# Side-chain changes in a minibinder against HmoA

Target, the heme-degrading monooxygenase HmoA: MKMITLWCMLLFGSSSLPEKYVVEIIRYKVPADQQKDFEAAYAEGGKSLKASPYCLHYEVIHGIEEPEKYIVRIHWTSKEDHEKLFRQSAAFRSFFKEVRPFFDNIEEMKHYDQTSISWTK

Starting binder: NLTVAELFDIVVKKQWPPFRAVVKAEADAAAGIDPGPDSPSGRQVKKERRPYEKAMRALDRAIEEADQ

All structures and binding outcomes here are computed predictions, not laboratory measurements.

1. What does F8L/R20E, in the binder's first helix, do to the starting design? Prediction: The modelled interaction gets weaker, so the start remains the incumbent, the best design so far. Binder F8 lies against target R87, F92, F96 and F103, and the smaller leucine loses F96. That may explain the drop, although the charge reversal at position 20, which has no stable contact before or after, could contribute.

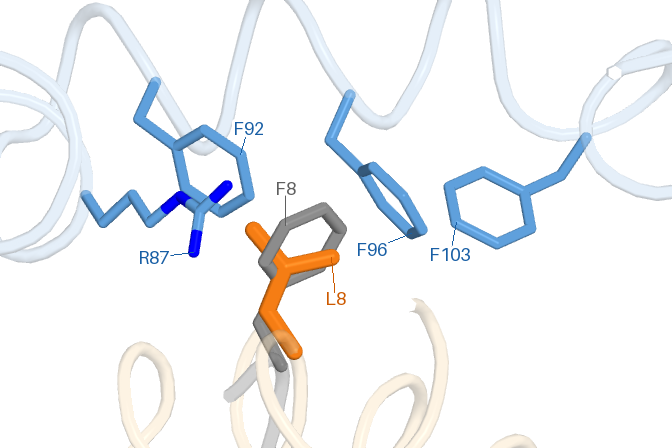
F8L, with the old side chain in gray, the new one in orange, and target R87, F92, F96 and F103 in blue. Here and below, any dashes link polar atoms that lie close in one sampled model; some don't hold up in repeat predictions, and the text doesn't count them.

2. How does I63M/A66K fare in the second helix? Prediction: Predicted affinity is much lower. Binder I63 rests on target R93, F96 and K97, and A66 on R93, but the mutant cannot be placed reliably. Lysine may be repelled by this basic patch, or flexible methionine may fit poorly.

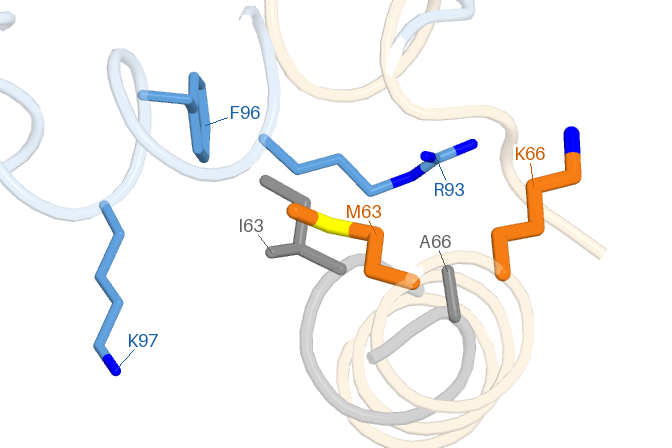
I63M/A66K beside target R93, F96 and K97.

3. What if L59F puts an aromatic ring in the second helix? Prediction: The change is predicted to impair binding severely. Binder L59 meets target F96, whereas the mutant has no dependable bound arrangement. Both side chains are hydrophobic, so size or shape is the likely problem.

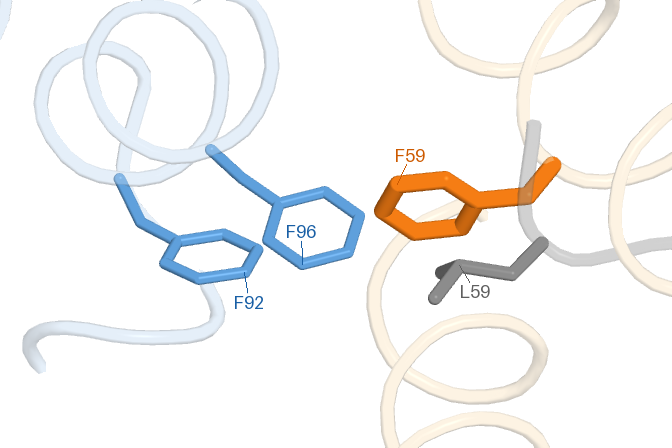
L59F with target F92 and F96.

4. How does isoleucine serve in the first helix, as F8I? Prediction: The modelled interaction gets far weaker. No convincing complex replaces the ring's fit among target R87, F92, F96 and F103. A short side chain that branches near the backbone probably cannot cover this broad surface.

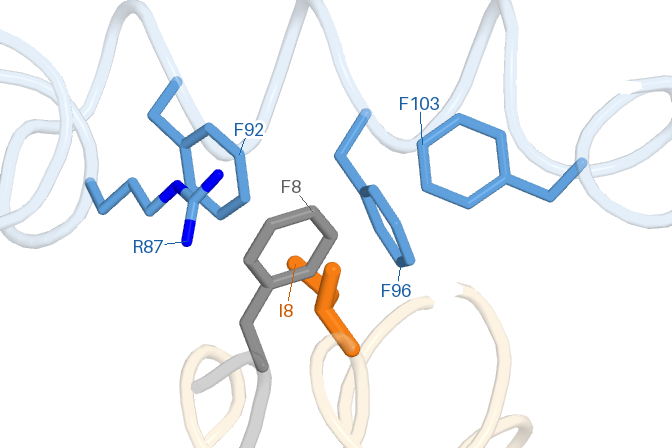
F8I among target R87, F92, F96 and F103.

5. What follows from making position 63 acidic, with I63E? Prediction: Predicted affinity is far lower, and the binder's placement becomes uncertain. Target R93 and K97 might seem to invite glutamate, but isoleucine also covers target F96. The site appears to need nonpolar packing, which the carbon stems of basic residues can share in.

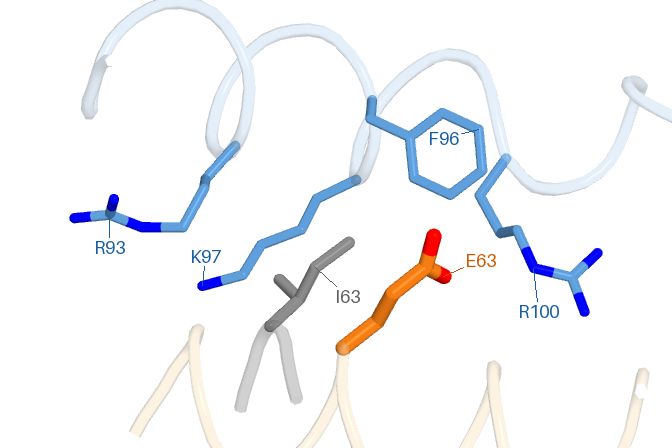
I63E overlaid on the earlier pose, with target R93, F96, K97 and R100.

6. What about R20K/D67L, one change in each helix? Prediction: The pair is predicted to impair binding greatly, leaving no trustworthy pose. Binder D67 forms salt bridges with target R93 and K97, which leucine cannot make. That seems a likelier cause than the conservative change at position 20, though neither is tested alone.

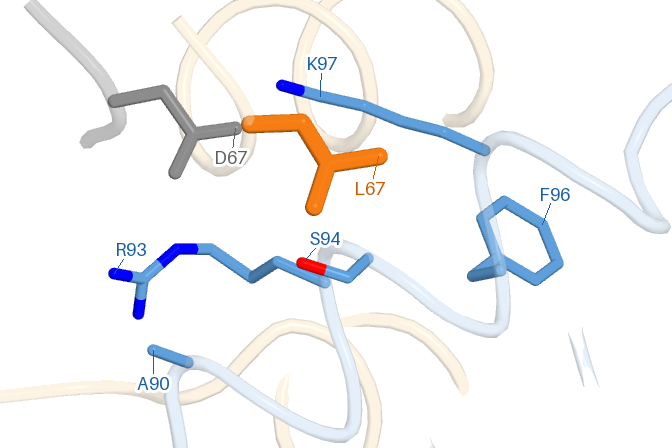
D67L superimposed on the earlier pose, near target R93, F96 and K97.

7. Does exchanging aromatics in the second helix, Y52W, matter? Prediction: The modelled interaction gets much weaker. Binder Y52 leans on target F103 and D104 and hydrogen-bonds to D104, while the mutant finds no reliable position. Tryptophan is bulkier and lacks the hydroxyl, and either difference could be responsible.

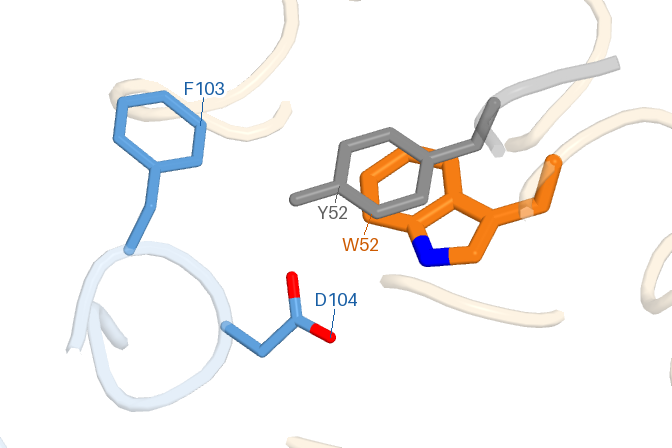
Y52W laid onto the earlier pose, beside target F103 and D104.

8. What does adding a hydroxyl through F8Y do? Prediction: Predicted affinity is essentially unchanged, and the incumbent keeps F8. Tyrosine retains the contacts with target R87, F92, F96 and F103. Set beside leucine and isoleucine, this suggests that the aromatic ring is what counts.

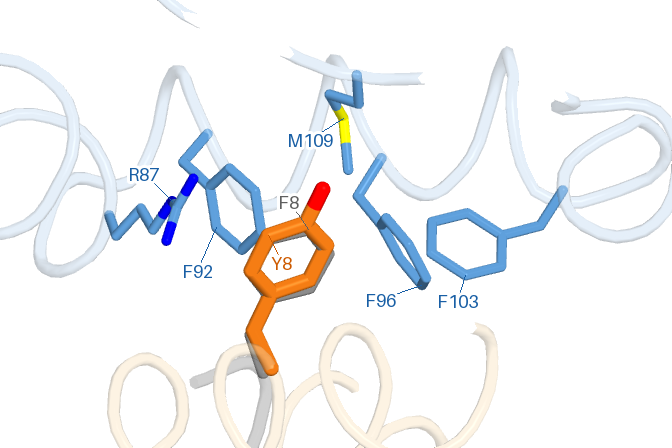
F8Y with target R87, F92, F96, F103 and M109.

9. How does the polar pair R20D/D67N perform? Prediction: It is predicted to impair binding. The binder sits differently, and position 67 trades its salt bridges to target R93 and K97 for contacts with target E108 and K110 and a hydrogen bond to the M109 backbone. Position 20 still has no lasting partner. Losing the charge at 67 may release an anchor, but R20D cannot be excluded.

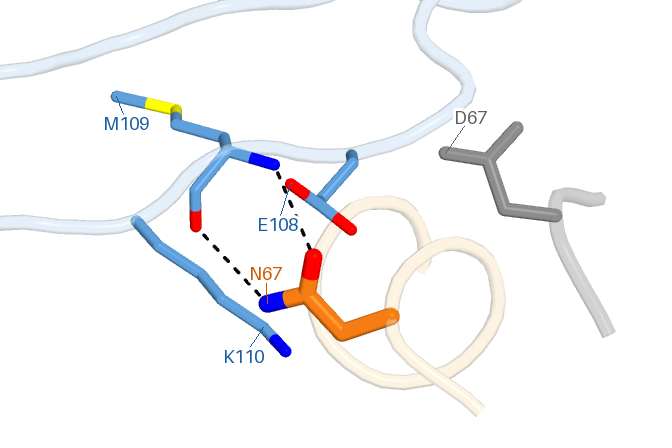
D67N with target E108, M109 and K110, the old binder overlaid on the new pose.

10. What comes of Q15Y in the first helix? Prediction: The modelled interaction gets stronger, and this mutant becomes the incumbent. Neither glutamine nor tyrosine touches the target consistently, so the contacts at this position do not explain the gain.

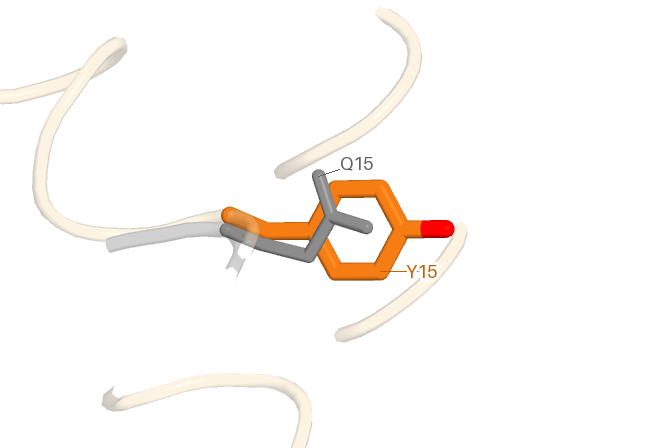
Q15Y, with no target residue near enough to draw.

11. Does an extra carbon early in the first helix, V4I, make a difference? Prediction: Predicted affinity stays about level, so the change is not kept. Valine touches target F92 and isoleucine also reaches target R93, apparently too small an addition to matter alone.

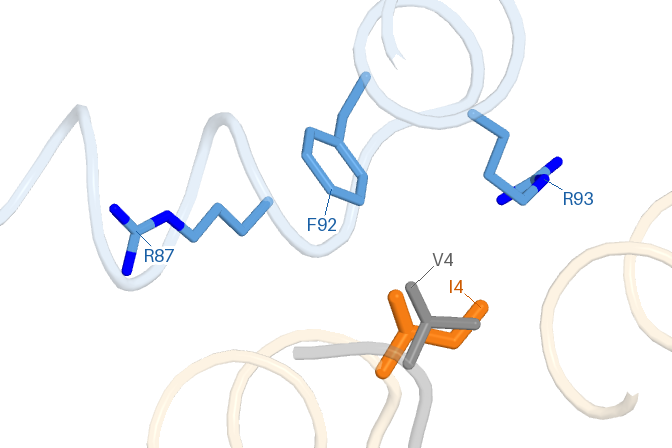
V4I near target R87, F92 and R93.

12. What happens when F8R/R20L relocates an arginine along the first helix? Prediction: Predicted affinity is sharply lower, with no credible pose. Position 8 puts a charge where its ring met target R87, F92, F96 and F103. In this incumbent, binder R20 also hydrogen-bonds to the backbone of target D104 and I106 and lies against I106 and E107. Leucine's side chain cannot form those bonds, so both changes may hurt.

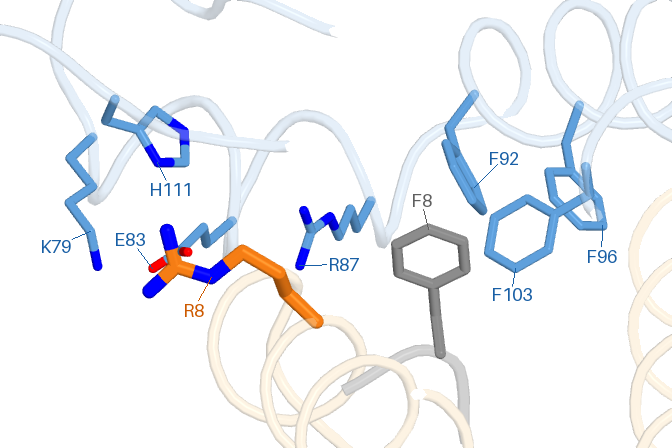
F8R placed on the earlier pose, amid target R87, F92, F96 and F103.

13. Where does L2K/F19H, in the opening loop and first helix, leave the design? Prediction: The modelled interaction is about as strong as before, and the incumbent stands. Position 2 has no regular target contact either way. Binder F19 rests against target D104, which histidine only grazes, suggesting that this contact contributes little.

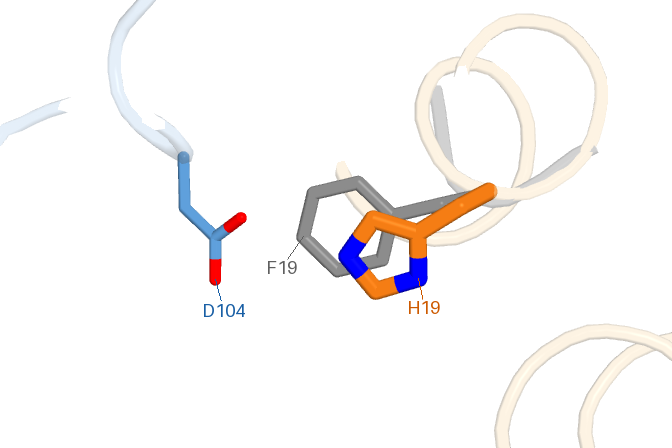
F19H beside target D104.

14. What is the effect of lengthening a second-helix acid, D60E? Prediction: Predicted binding hardly moves, and D60 stays. Both acids lie against target R100 and form a salt bridge with it, so charge seems to matter more than length. Binder M56 gains contact with target F96, without evident benefit.

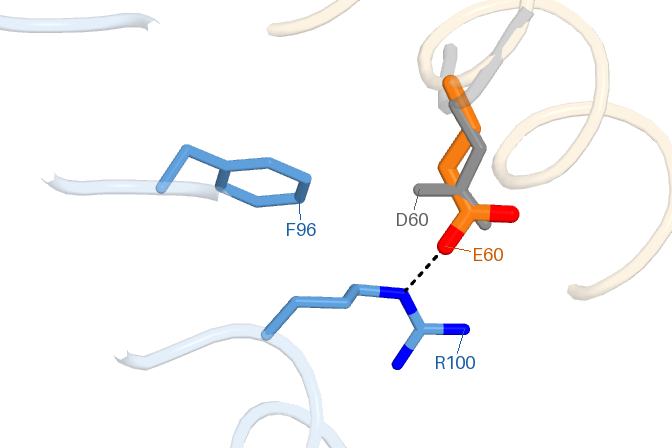
D60E with target F96 and R100.

15. How do two first-helix changes, V4I/P18Y, behave together? Prediction: Predicted affinity is much higher, making this the new incumbent. Binder I4 keeps target F92, adds R93 and forms a backbone hydrogen bond to target Q88. Y18 only brushes target D104, where proline had no stable contact. Binder Y15 now settles against target F103 and D104, hydrogen-bonding to the latter's backbone. Meanwhile, binder A5 loses target R87, and target I106 loses its packing with binder W16 and its hydrogen bond from binder R20. Since V4I alone was neutral, P18Y appears necessary, by itself or in combination. Proline disrupts helices, so replacing it may let this one seat better.

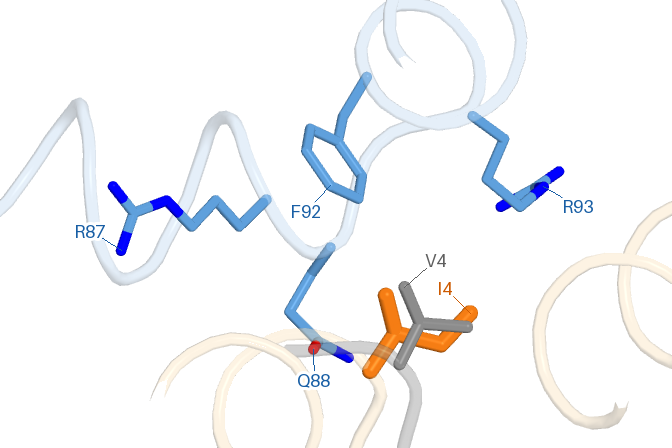
V4I with target R87, Q88, F92 and R93.

16. What does F8R/L59G do across the two helices? Prediction: It is predicted to impair binding heavily, and no clear pose emerges. Binder F8 and L59 both cover target F96, with F8 also meeting R87, F92 and F103. Arginine may bury a charge there, while glycine removes packing and may loosen the helix.

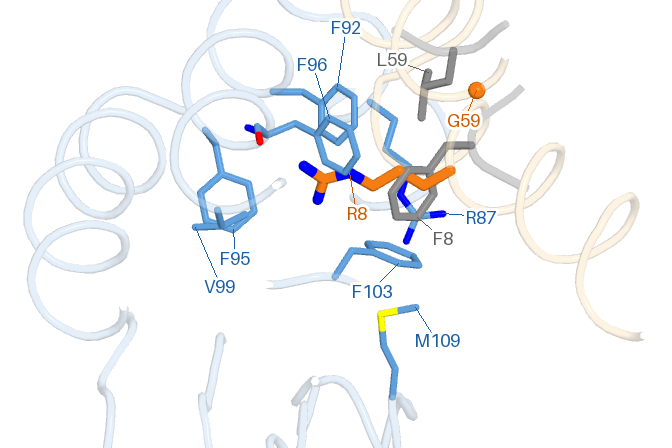
F8R/L59G overlaid on the earlier pose, with target R87, F92, F96 and F103.

17. How does the design respond to M56D/D67Y in the second helix? Prediction: The modelled interaction gets far weaker, and its geometry is unresolved. Aspartate brings charge where methionine lay against target F96, R100 and F103, and tyrosine cannot keep the salt bridges to target R93 and K97. Either could account for the loss.

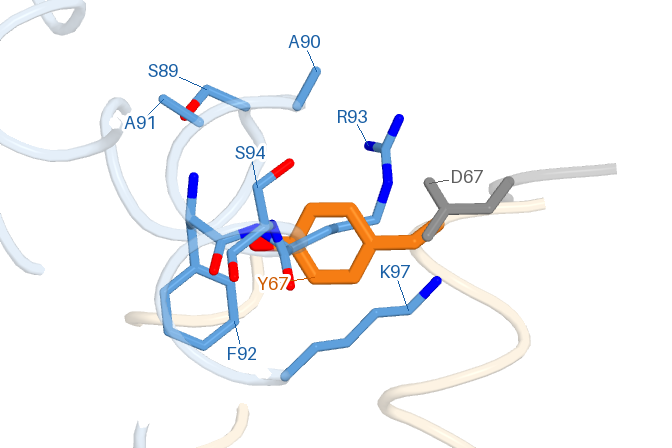
D67Y superimposed on the earlier pose, near target F92, R93 and K97.

The best design overall carries V4I/Q15Y/P18Y, with a confidently modelled interface and far higher predicted affinity than the start.

Final binder: NLTIAELFDIVVKKYWPYFRAVVKAEADAAAGIDPGPDSPSGRQVKKERRPYEKAMRALDRAIEEADQ

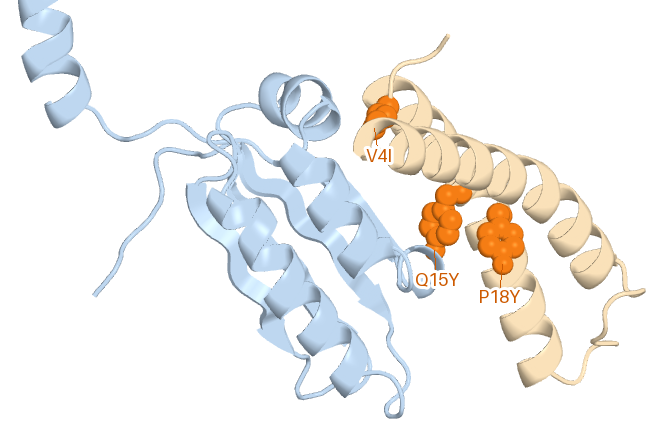
The final complex, with the target pale blue, the binder pale orange and the side chains of V4I/Q15Y/P18Y as orange spheres.

What, then, does this target want from a binder? The predictions favor closely fitted hydrophobic side chains over target F92, F96 and F103. On the binder, that means phenylalanine or tyrosine at 8, leucine at 59 and isoleucine at 63, probably with methionine at 56.

Around that core, they favor binder Y52 for target D104, either acid at 60 for target R100, and D67 for target R93 and K97, although D67 is changed only in pairs. Along the first helix, they favor tyrosine at 15, and isoleucine at 4 together with tyrosine in place of proline at 18. In the final model, binder Y15 hydrogen-bonds to the backbone of target D104 and I106, while binder W16, never varied, covers the target strand from E107 to M109.

The predictions argue against putting charge into the hydrophobic core, removing the ring at binder position 8, enlarging 52 or 59, and giving up the acid at 67.